A tryptophan on a surface loop, with an arginine on a loop nearby, marked the binding site on this target, a glutaredoxin domain-containing protein from Actinomycetota. The binder was a nanobody. Every structure and outcome below reflects a computer model's view of the interface, not an experiment.

Target sequence: MSAVEIEFYWRPGCGFCSALHRPLAASGLPVREINIWDDPAGAARVREIADGTETVPTVVVGERTFVNPSWAEVEAAYKAETA

Starting nanobody: QVQLQESGGGLVQAGGSLRLSCAASGRTDNIEEMGWFRQAPGKEREFVATINLSDGIPYYTDSVKGRFTISRDNAKNTVYLQMNSLKPDDTAVYYCAAIGLVERKKGTYVDSYYWGQGTQVTVSS

Computed backbone of the complex, before any changes:
């Protein structure tokens, strides 16, 4: 399957989100960006991943989920999913 | 231990303007952002605008860009939302929000949200 999208959950003003978003955006990889402040389903998804908290950035790559990952972790997950 | 008090809501005709205020009191030293969310009857609460309290950078939801301006008076721990060119679709209860970043474990941070009681804004056609 070639339609893997990186799901990037964020909120305005989040410094960790900005730090991860810079290399993510520069990579050219397919990314779906979900602002949890205007997407209640996105906020609910984060709570499922982050043990009931709305901690961002939260990233999903296929079946792999991450709370506040490094770019290296996201890149590795994408490579594994598309290998 | 953060109290938020909104003021400035009311009834206005379409095309009109209102200015909301939100004063923060209590333990405000860890608050990094303040702003506004709104909730119309039968809808989910939605983001309107925030401002980072240290650098003053604002963020707006798309439907209010160019019409609403958020600002801060650091000396008063107060943020303002200037709402121009109001439309009936802007009718909602507007909630002040404050967001603090709290370390739960070493290196692990969560947002802590604080909310005001809300102020009604009604825009008639």

Residues are numbered sequentially along each chain, not by an antibody scheme. At the start, the target's W37 lay against the binder's framework residues F37 and F47, T50 of CDR2, and I99 and Y113 of CDR3. The target's R11 formed salt bridges with the binder's E33 and D111. Each step tested a mutation in the incumbent, the best design so far.

The first step was I99→K in CDR3, where the isoleucine had packed against the target's W37. Binding was evaluated for the variant, and the mutation was predicted to hurt it badly. The model could no longer place the nanobody with confidence, probably because a charged group was a poor substitute for a hydrocarbon against the indole ring. I99 was retained.

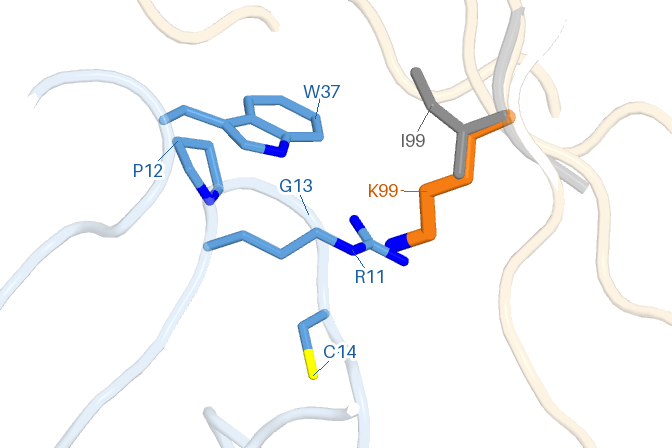
I99→K, laid onto the earlier design's pose near target R11, P12 and W37, with the old side chain gray, the new one orange and target residues blue. Each close-up shows one of several predicted models, with close polar atoms joined by dashes; some don't hold up in repeat predictions, and the text doesn't count them.

Next came E33→Y in CDR1. The glutamate had paired with the target's R11 and rested on G13. Given this mutation, the binder would likely bind far worse. No reliable pose emerged, perhaps because a rigid aromatic ring could not fit so close to the target's backbone. The incumbent stood.

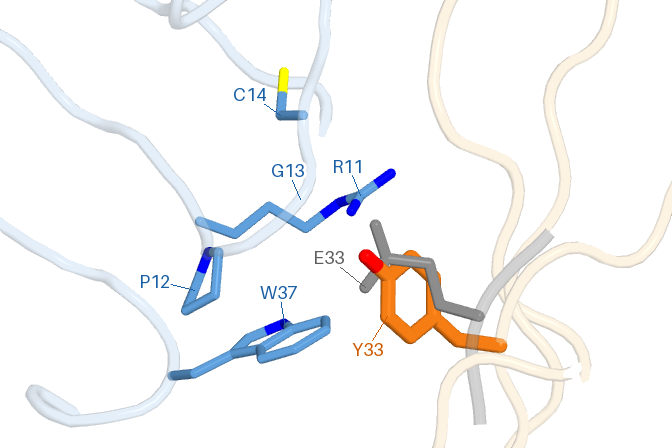
E33→Y beside target R11, P12 and G13.

E33→M replaced the same glutamate, with its links to the target's R11 and G13. Predicted binding strength was far higher than for the incumbent. Methionine kept the packing on G13, while the binder's neighboring E32 took over the salt bridge to R11. The flexible, nonpolar chain apparently suited the surface at glycine, and the charge pairing survived by moving one position along. This variant became the incumbent.

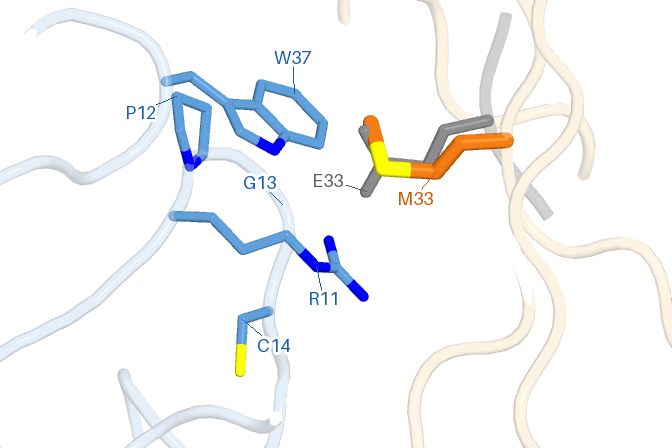
E33→M with target R11, P12 and G13.

D111→K reversed the charge of a CDR3 residue that had formed a salt bridge with the target's R11. The mutation severely harmed predicted binding. The model found no convincing arrangement for the complex, plausibly because attraction to the arginine had turned into repulsion. The aspartate stayed.

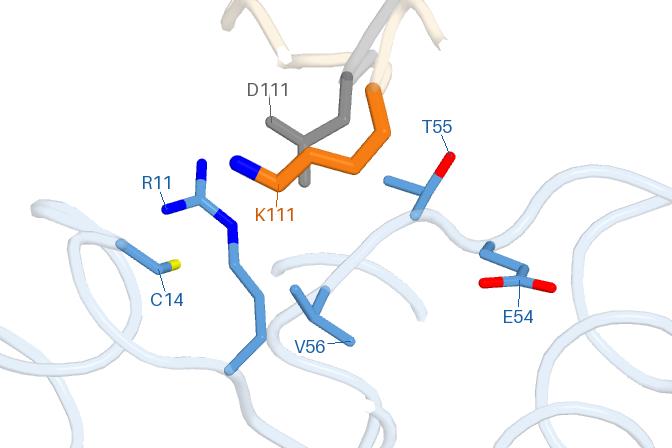
D111→K near target R11, T55 and V56.

V110→I lengthened a CDR3 side chain that only grazed the target's T55 in the incumbent. With it, the binder was expected to bind better. Isoleucine packed properly against T55, suggesting that its extra carbon closed a small gap while preserving valine's branched, nonpolar character. The mutation was carried forward.

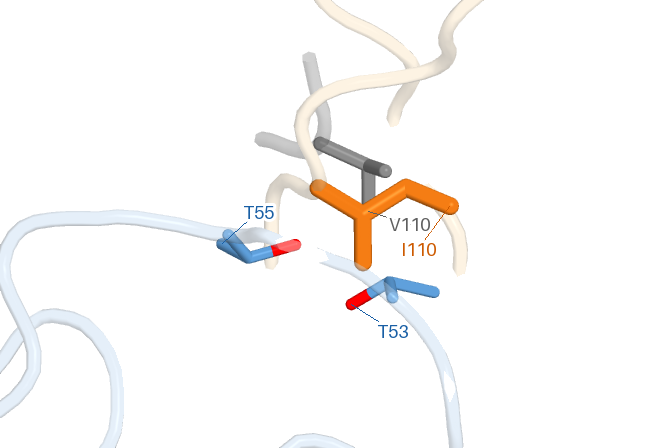
V110→I beside target T53 and T55.

L101→K, also in CDR3, replaced a leucine that had leaned on the target's F16. Computed binding strength rose above the incumbent's. Lysine still packed on F16 and added a hydrogen bond to the backbone of the target's V56, although it brought a positive charge near R11. A long hydrocarbon stem with a polar tip could serve both partners, and that benefit seemingly outweighed the repulsion. K101 joined the incumbent.

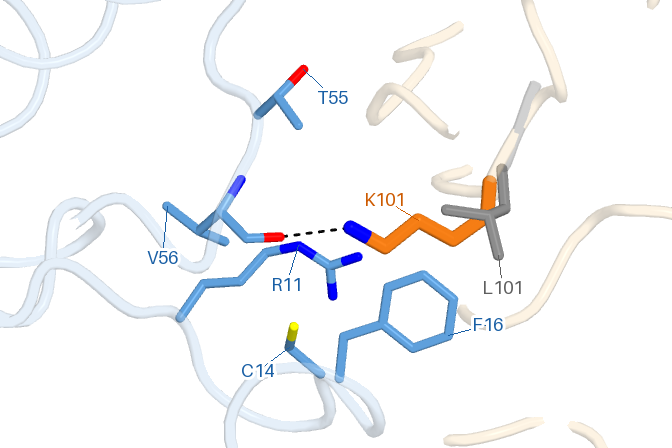
L101→K with target R11, F16 and V56.

Y109→W enlarged another CDR3 residue that packed on the target's F16. The mutation was predicted neither to help nor to hurt binding appreciably. Tryptophan made the same contact, so either aromatic ring appeared adequate, and the larger one found no additional partner. Tyrosine was kept.

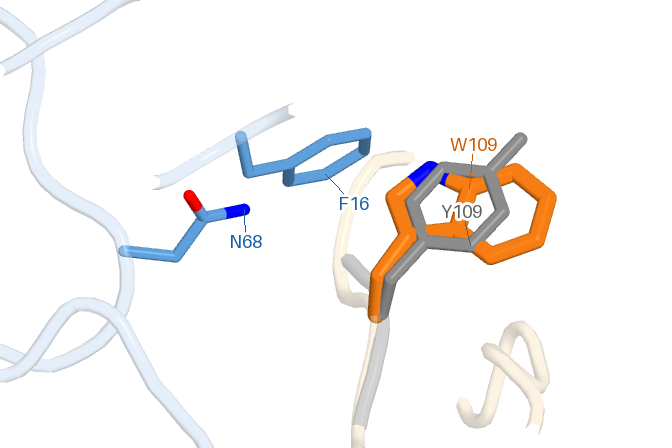
Y109→W near target F16 and N68.

Y113→G removed a CDR3 side chain that had hydrogen-bonded to the target's W37 and packed against both W37 and E54. So altered, the binder would likely bind much more weakly. Its position on the target became uncertain. Glycine could supply neither ring nor hydroxyl, and presumably left one side of W37 uncovered. The mutation was discarded.

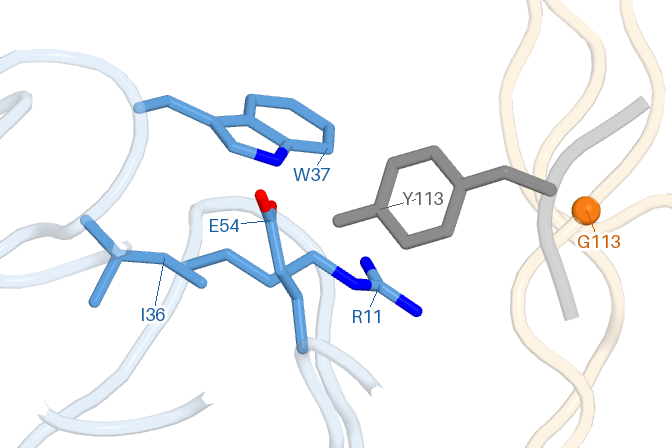
Y113→G with target I36, W37 and E54.

N52→Y changed a CDR2 residue that merely brushed the target's G13. Modelled binding strength fell below the incumbent's. Tyrosine made no closer contact with G13, while the binder's M33 gained packing against the target's P12 and W37. These contacts did not explain the decline. N52 remained.

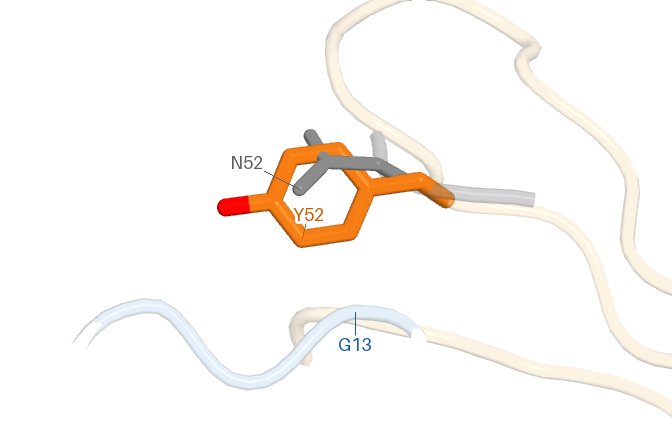
N52→Y beside target G13.

E32→P altered the CDR1 glutamate that now paired with the target's R11. The predicted effect on binding was a large loss. Proline held no stable contact with the target. The binder's F47 gained packing on the target's P12, but K101 lost its hold on F16 and V56, and D111 lost a backbone hydrogen bond to T55. Removing the salt bridge may have shifted the whole interface, with proline's backbone constraint a possible further cause. The incumbent was unchanged.

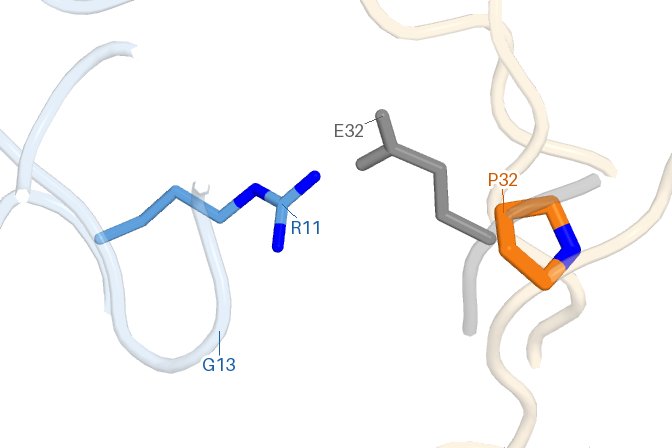
E32→P near target R11 and G13.

D111→Q substituted a neutral amide for the aspartate. In the incumbent, D111 paired with the target's R11, packed on T55, and made backbone hydrogen bonds involving T55 and V56. Given glutamine, the binder was expected to bind worse. Q111 retained only a hydrogen bond to R11, and the binder's K101 moved away from R11 and lost its bond to V56. The short, charged aspartate probably organized this cluster, and may have offset the neighboring positive charges. It was retained.

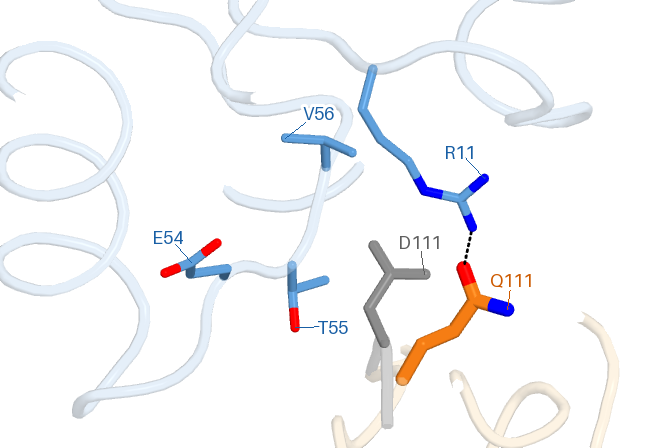
D111→Q with target R11, T55 and V56.

Y109→G deleted the ring that lay against the target's F16. Binding strength for this variant was computed to be far below the incumbent's. Glycine lost F16 and made only a glancing contact with the target's T55. Since tryptophan had been tolerated, the position seemed to need a substantial packing surface more than tyrosine in particular. Y109 stayed.

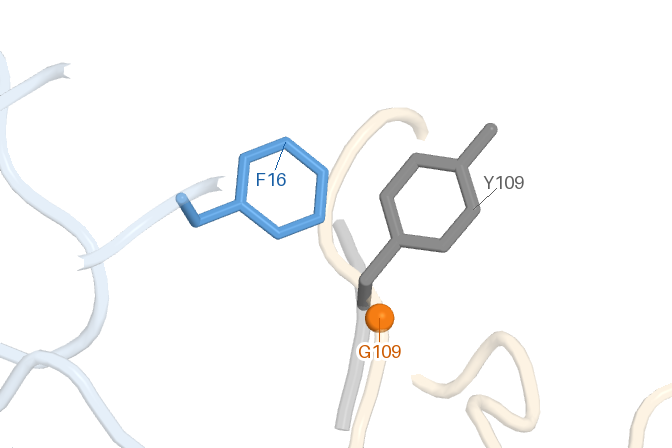
Y109→G beside target F16.

M33→F exchanged the CDR1 methionine, which packed on the target's G13, for an aromatic residue. The mutation sharply reduced predicted binding. Phenylalanine still packed on G13, so the contacts alone gave no explanation. Taken with the tyrosine result, it suggested that the position accommodated a flexible chain much better than a rigid ring. Methionine was kept.

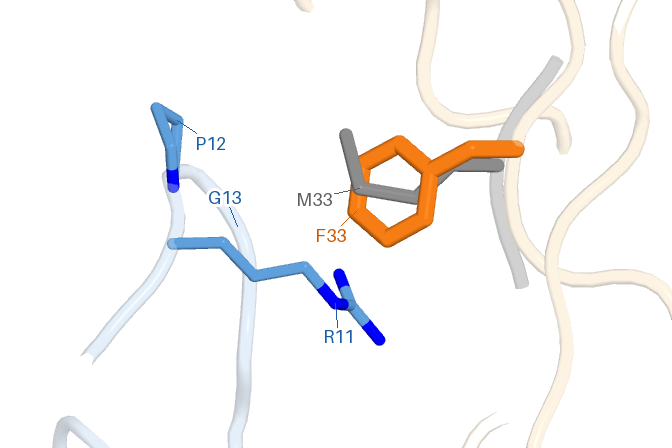
M33→F with target R11, P12 and G13.

Y113→V put a small, branched side chain in place of the tyrosine that contacted the target's W37 and E54. With valine there, the binder would likely bind far worse. V113 made no lasting contact with the target. The binder also lost the salt bridge from E32 to R11 and the hydrogen bonds from K101 to V56 and D111 to T55. Nonpolar character alone was apparently insufficient, and tyrosine's reach may have steadied the wider interface. The incumbent stood.

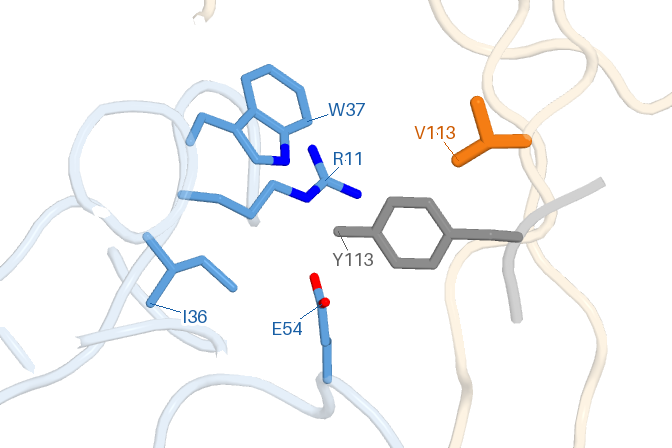
Y113→V near target R11, W37 and E54.

K101→R preserved the charge of a residue that packed on the target's F16, bonded to the V56 backbone and sat near R11. Predicted binding strength was about level with the incumbent's. Arginine reproduced these interactions, though the binder's Y109 no longer packed on F16. Either long, basic side chain seemed able to do the job, and lysine remained.

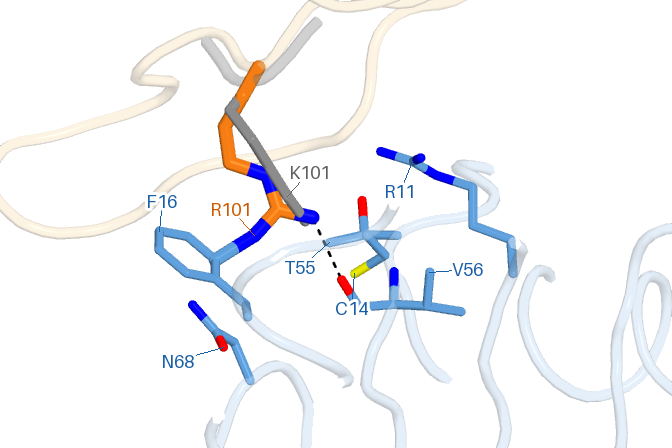
K101→R with target R11, F16 and V56.

E32→A trimmed the glutamate that paired with the target's R11 to a methyl group. Binding was predicted to suffer greatly. Alanine had no consistent contact with the target. Because it lacks proline's backbone constraint, the similar results for both substitutions pointed to the missing carboxylate as the likely cause. E32 was retained.

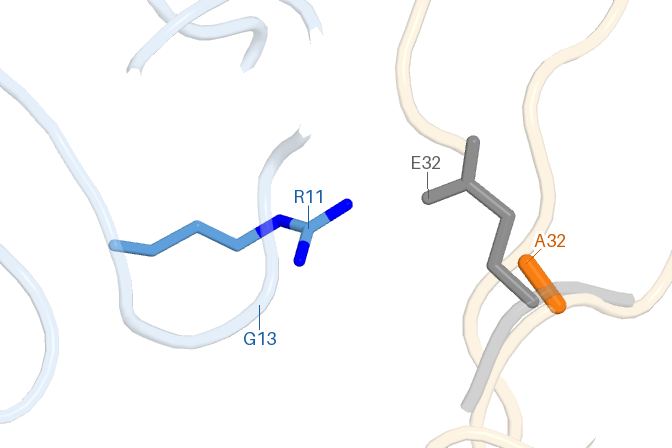
E32→A near target R11 and G13.

The best design overall carried E33→M + V110→I + L101→K. It was predicted to bind far better than the starting nanobody, and its interface was modelled with confidence.

Final sequence: QVQLQESGGGLVQAGGSLRLSCAASGRTDNIEMMGWFRQAPGKEREFVATINLSDGIPYYTDSVKGRFTISRDNAKNTVYLQMNSLKPDDTAVYYCAAIGKVERKKGTYIDSYYWGQGTQVTVSS

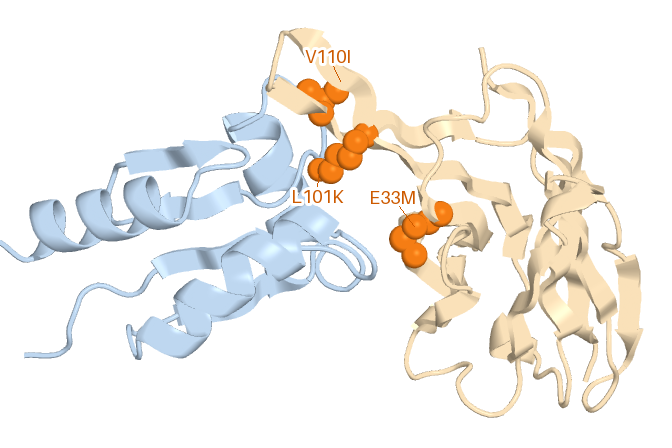
The final complex, with the target pale blue, the binder pale orange and the side chains that differ from the start shown as orange spheres.

The predictions favored a binder that enclosed the target's W37 and met its R11 with negative charge. At W37, this meant nonpolar I99 and the ring and hydroxyl of Y113, alongside the untested F37, F47 and T50. At R11, it meant acidic side chains at binder positions 32 and 111. Around these anchors, the model preferred flexible methionine at 33 against the target's G13, isoleucine at 110 against T55, and tyrosine or tryptophan at 109 against F16. Lysine or arginine at 101 reached both F16 and the backbone of V56.

The changes to avoid, by the same predictions, were lysine at binder positions 99 or 111, removal of either acid facing R11, aromatic rings at 33, tyrosine at 52, and small residues in place of Y109 or Y113.